Scientist: The target is an SMI1/KNR4 family protein from the PVC group.

Target sequence: MVSTLTPLESAVLEALLQPSGDPFDALRQQLAHASVAKREFSGVGFFTHFSLPTDARIRRDLSDCQLGSIGADIAGLQHGAGFLLFVRDGVVSFLEGFSYDEPWPAEVKEFRVYAHQTI

Starting nanobody: QVQLQESGGGLVQPGGSLRLSCAASGRTSSILFMGWFRQAPGKGREFVASIYMRGDWTDYTDSVKGRFTISRDNAKNTMYLQMNNLKPEDTATYYCARLLVGVGGIDKDGASHWGQGTQVTVSS

Colleague: Every structure here, and every gain, loss or lack of effect, is computed rather than measured.

Scientist: Numbering sequentially along each chain, the first nanobody mutant is L32N, G102L and V103Y. Leu32 in CDR1 rests against target Phe98 and Ile119. In CDR3, Gly102 skims the target's loops and Val103 meets its Ser69. What happens?

Colleague: It is predicted to bind worse than the starting design, which remains the incumbent. No reliable pose emerges, but polar asparagine may suit that hydrophobic patch less than leucine does.

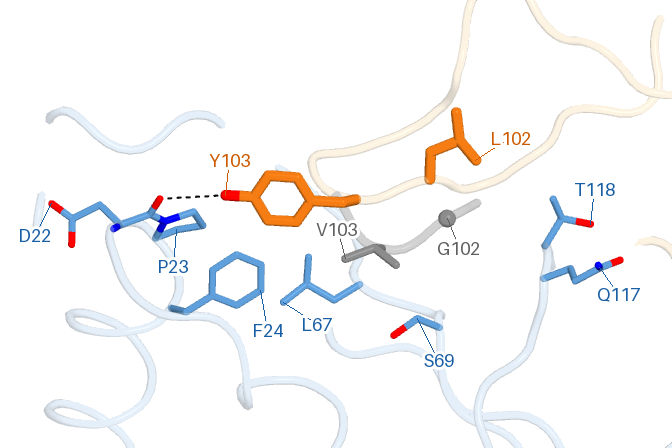
V103Y and G102L near target Ser69 and Thr118, with old side chains gray, new ones orange and target residues blue. In every panel, a dashed line is a polar contact in that particular model; the text goes by what most predictions agree on, which may be fewer bonds.

Scientist: What about W57R, L100S and V101T? Trp57 in CDR2 lies across target Phe86, Arg88 and Phe94, among others. Leu100 touches target Thr118, and Val101 meets target Leu67 and Leu84.

Colleague: Computed binding goes down sharply, and the placement is uncertain. All three changes shed hydrophobic surface, and the new arginine might repel target Arg88.

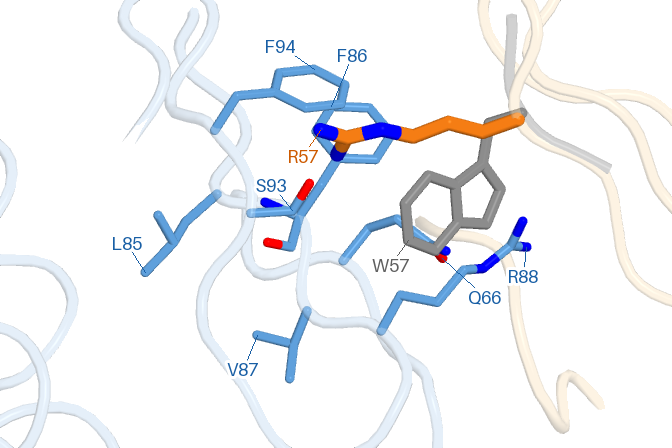
W57R, overlaid on the incumbent's pose, beside target Phe86, Arg88 and Phe94.

Scientist: And S29Y, R54I and G102Y? Ser29 hydrogen-bonds to target Asp101, Arg54 touches target Phe98 and bonds to the Ser99 backbone, and Gly102 makes only glancing contact.

Colleague: They are predicted to weaken binding greatly. The new contacts are unresolved, though isoleucine cannot supply arginine's side-chain hydrogen bond, which may contribute.

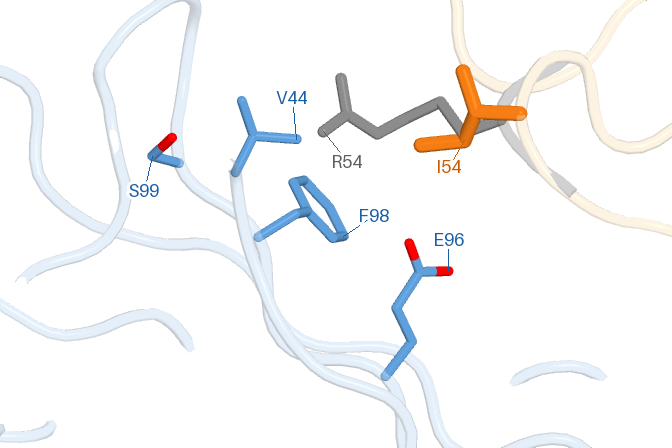
R54I, overlaid on the incumbent's pose, near target Phe98 and Ser99.

Scientist: How do L32Y, L100G and V103D fare? The old residues touch target Phe98 and Ile119, Thr118, and Ser69, respectively.

Colleague: This mutant is predicted to bind far more weakly, with no dependable pose. Glycine at 100 could lose packing and loosen CDR3, but no change is isolated.

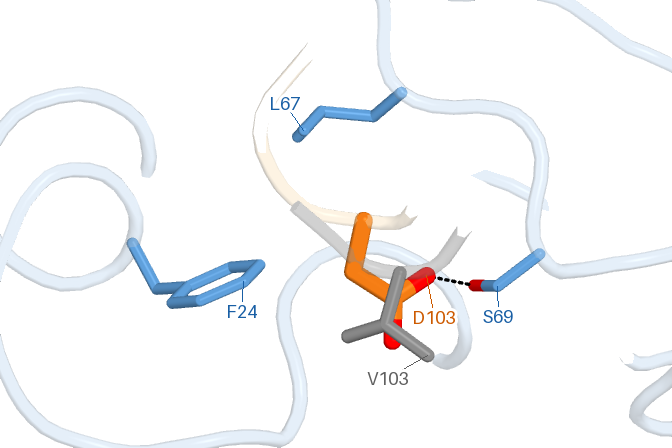
V103D beside target Phe24, Leu67 and Ser69.

Scientist: Take Y52N, R54A and I106W. Tyr52 sits against target Leu84 and Phe86 and hydrogen-bonds to its Glu96. Arg54 meets target Phe98, and Ile106 grazes target Gln66.

Colleague: These are predicted to impair binding severely. The arrangement is unclear, but shrinking two large CDR2 residues plausibly removes both packing and hydrogen bonds.

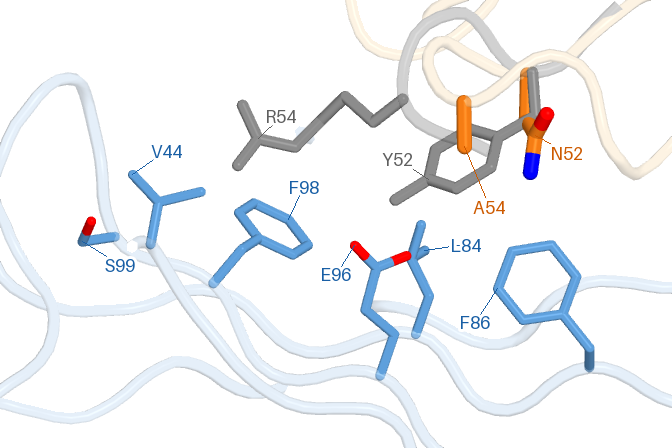
Y52N and R54A, overlaid on the incumbent's pose, near target Leu84, Phe86, Glu96 and Phe98.

Scientist: What of L32E, F33M and R54E? Leu32 and Arg54 share target Phe98, while Phe33 nestles against target Gln66, Leu84 and Phe86.

Colleague: The mutant is predicted to bind much worse and has no settled position. Two glutamates near a hydrophobic surface and the target's acidic Glu96 are probably unfavorable.

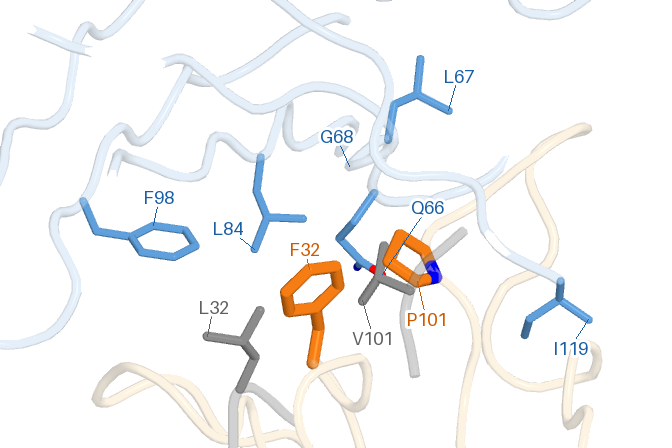
V101P and L32F, from a separate mutant, near target Leu84, Phe98 and Ile119.

Scientist: That mutant is preceded by L32F, L100I and V101P, also made from the starting design. Leu32 touches target Phe98, Leu100 touches target Thr118, and Val101 shares a backbone hydrogen bond with target Ile119. How does it compare?

Colleague: Computed binding goes down steeply, leaving no trustworthy pose. Proline lacks an amide hydrogen and constrains the chain, so it may disrupt that backbone pairing.

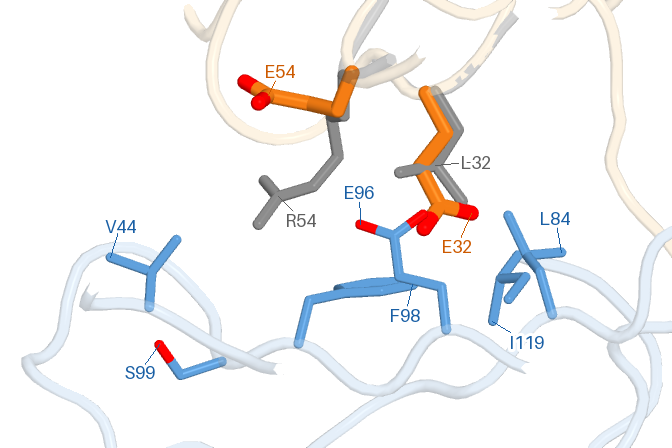
L32E and R54E, overlaid on the incumbent's pose, near target Glu96, Phe98 and Ile119.

Scientist: And G55I, V103D and I106L? Gly55 has no lasting target contact, Val103 meets target Ser69, and Ile106 grazes target Gln66.

Colleague: The mutant is predicted to bind more tightly and becomes the incumbent, carrying all three changes forward. Ile55 reaches target Phe47 and Phe94, and Arg54 gains a salt bridge with target Glu96. Asp103 and Leu106 touch the target only lightly. Covering those aromatic rings is a plausible reason, although the changes come together.

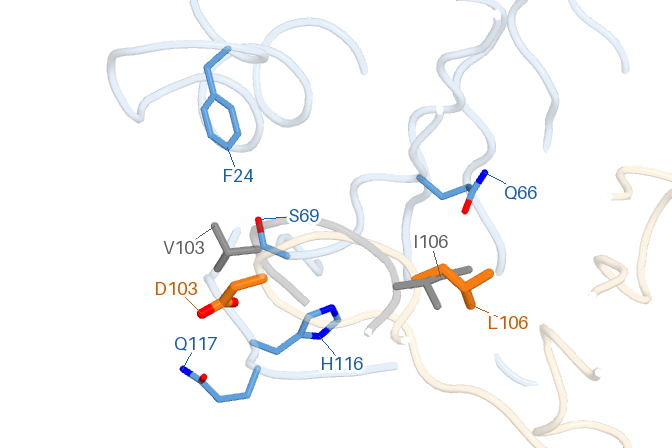
V103D and I106L near target Gln66, Ser69 and His116.

Scientist: Consider F33K, L100F and G102R. Phe33 contacts target Gln66, Leu84 and Phe86, Leu100 meets target Thr118, and Gly102 brushes target Gln117 and Thr118.

Colleague: They are predicted to weaken binding considerably. There is no clear pose, but burying a charged lysine against Leu84 and Phe86 would likely be costly.

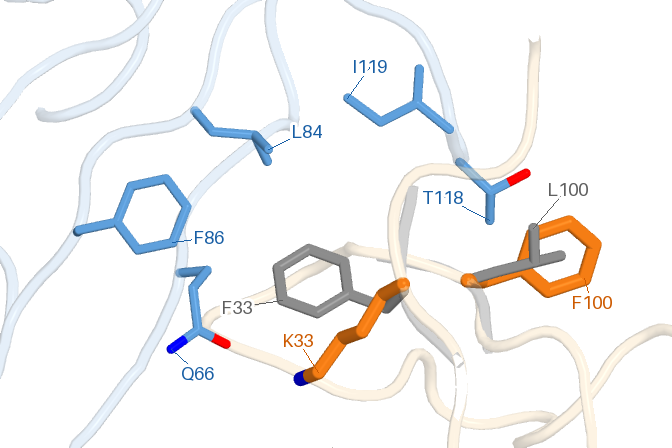
F33K and L100F, overlaid on the incumbent's pose, near target Leu84, Phe86 and Thr118.

Scientist: How about Y52F, D103A and G105A? Tyr52 bonds to target Glu96, Asp103 skims target Ser69, His116 and Gln117, and Gly105 grazes target Gln66.

Colleague: This mutant is predicted to bind far worse, and its contacts cannot be assigned. Phenylalanine keeps the ring but lacks the hydroxyl that can bond to Glu96. That may matter, as may either alanine.

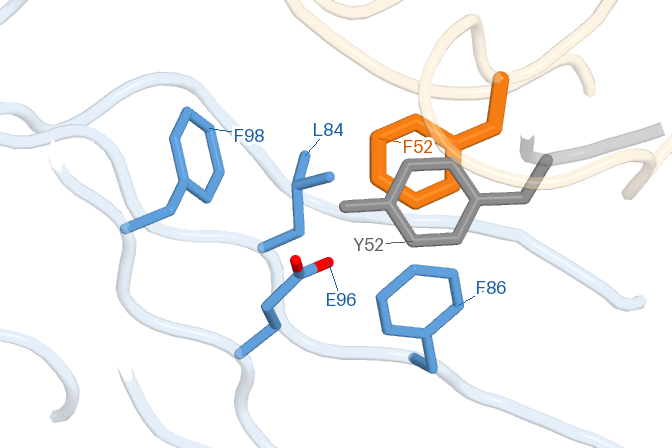
Y52F beside target Leu84, Phe86 and Glu96.

Scientist: Take L32Y, M53W and G102L. Leu32 rests on target Phe98 and Ile119, Met53 has no persistent target contact, and Gly102 brushes target Gln117 and Thr118.

Colleague: Computed binding goes up sharply, making this the incumbent. Tyr32 keeps both contacts and adds target Tyr100, Trp53 finds no steady partner, and Leu102 touches only lightly. Val101 now packs against target Ile119, and Asp103 hydrogen-bonds to target His116. However, Ser29 loses its bond, and Asp59 approaches the like-charged target Asp64. Broader aromatic packing may help, but L32Y and G102L each appear in an earlier losing mutant, so the surrounding changes seem to matter.

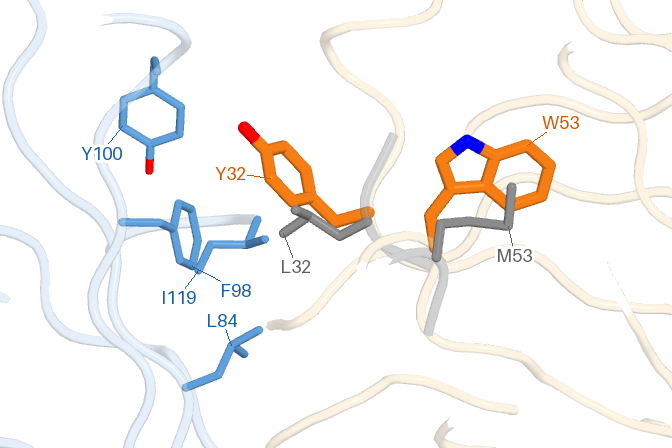
L32Y and M53W with target Phe98, Tyr100 and Ile119.

Scientist: What about R54L, L100S and G105N? Arg54 pairs with target Glu96 and touches its Phe98, Leu100 meets target Thr118, and Gly105 skims target Gln66 and Leu67.

Colleague: They are predicted to impair binding greatly, with the placement left uncertain. Leucine cannot form the salt bridge and serine offers less packing surface, so either could contribute.

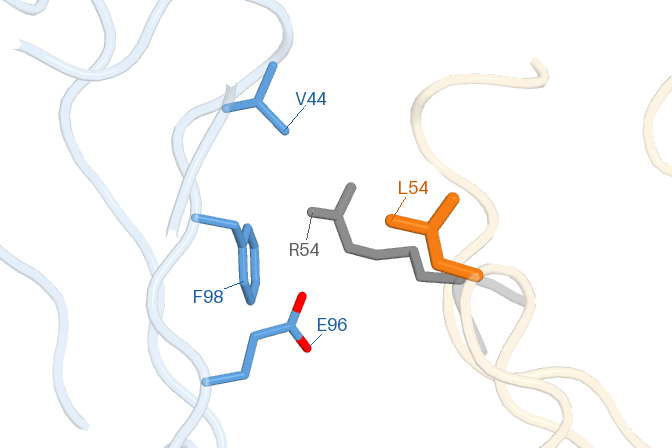
R54L, overlaid on the incumbent's pose, near target Glu96 and Phe98.

Scientist: And D103Y, D107P and G110E? Asp103 bonds to target His116, while Asp107 and Gly110 have no stable target contacts.

Colleague: The mutant is predicted to bind much more weakly. Tyr103 lies against target Ser69 and His116 without the hydrogen bond. Binder Ile31 gains target Phe98, but Tyr32 loses target Phe98 and Tyr100, and Phe33 loses target Leu84. These CDR3 changes may shift how CDR1 sits.

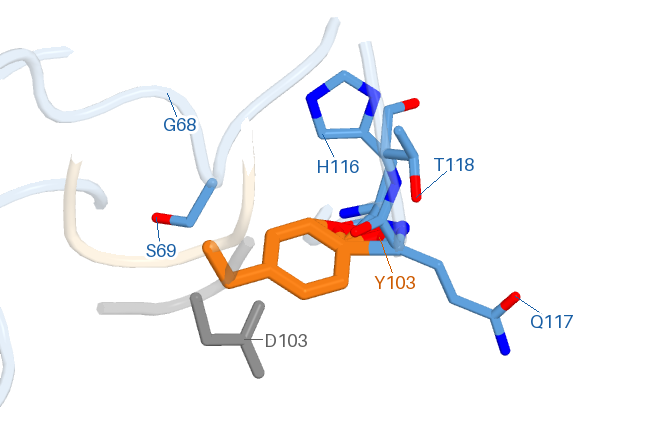
D103Y beside target Ser69 and His116.

Scientist: How do F33Y, Y52H and W57Q fare? All three old rings touch target Phe86.

Colleague: Computed binding goes down a long way, and no convincing pose appears. Making this aromatic cluster more polar probably spoils its match to the hydrophobic strands.

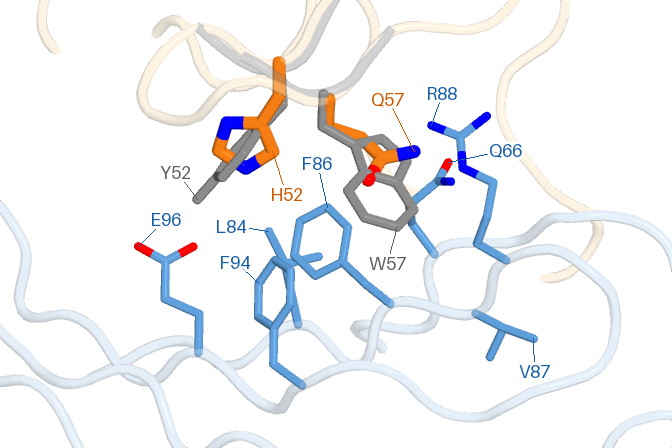
Y52H and W57Q, overlaid on the incumbent's pose, near target Phe86, Phe94 and Glu96.

Scientist: Consider Y32N, I55K and L100P. Tyr32 touches target Phe98, Tyr100 and Ile119, Ile55 covers target Phe47 and Phe94, and Leu100 meets target Thr118.

Colleague: They are predicted to weaken binding substantially. Lys55 keeps both aromatic contacts and adds a salt bridge to target Glu40, but Asn32 and Pro100 hardly reach the target. Phe33 loses target Leu84, and Thr58 loses its backbone bond to target Arg88. New polar contacts, including hydrogen bonds from binder Ser29 and Asp103, apparently cannot offset the losses.

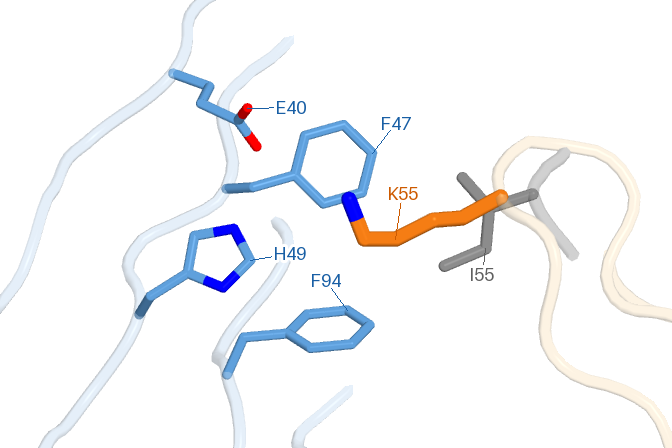
I55K near target Glu40, Phe47 and Phe94.

Scientist: Which design is best overall?

Colleague: The incumbent, carrying L32Y, M53W, G55I, G102L, V103D and I106L, is predicted to bind far better than the start.

Its sequence: QVQLQESGGGLVQPGGSLRLSCAASGRTSSIYFMGWFRQAPGKGREFVASIYWRIDWTDYTDSVKGRFTISRDNAKNTMYLQMNNLKPEDTATYYCARLLVLDGGLDKDGASHWGQGTQVTVSS

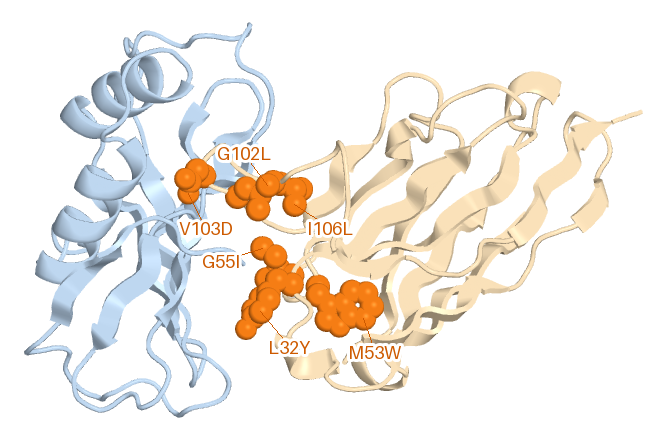
The final complex, with the target pale blue, the binder pale orange and changed side chains as orange spheres.

Scientist: What does this target want from a binder?

Colleague: The predictions favor aromatic binder residues at 33, 52 and 57 around target Phe86, tyrosine at 32 against target Phe98 and Tyr100, and a hydrophobic residue at 55 over target Phe47 and Phe94. They also favor Tyr52's hydroxyl and Arg54's positive charge beside target Glu96. In CDR3, they favor Leu100 against target Thr118, Asp103 bonding to target His116, and aliphatic Val101 and Leu106 pairing their backbones with target Ile119 and Gln66.

They argue against shrinking the aromatic cluster, placing charges at 32 or 33, replacing Arg54, and putting proline at 100 or 101. Because every mutant combines several changes, each single-position preference remains an inference.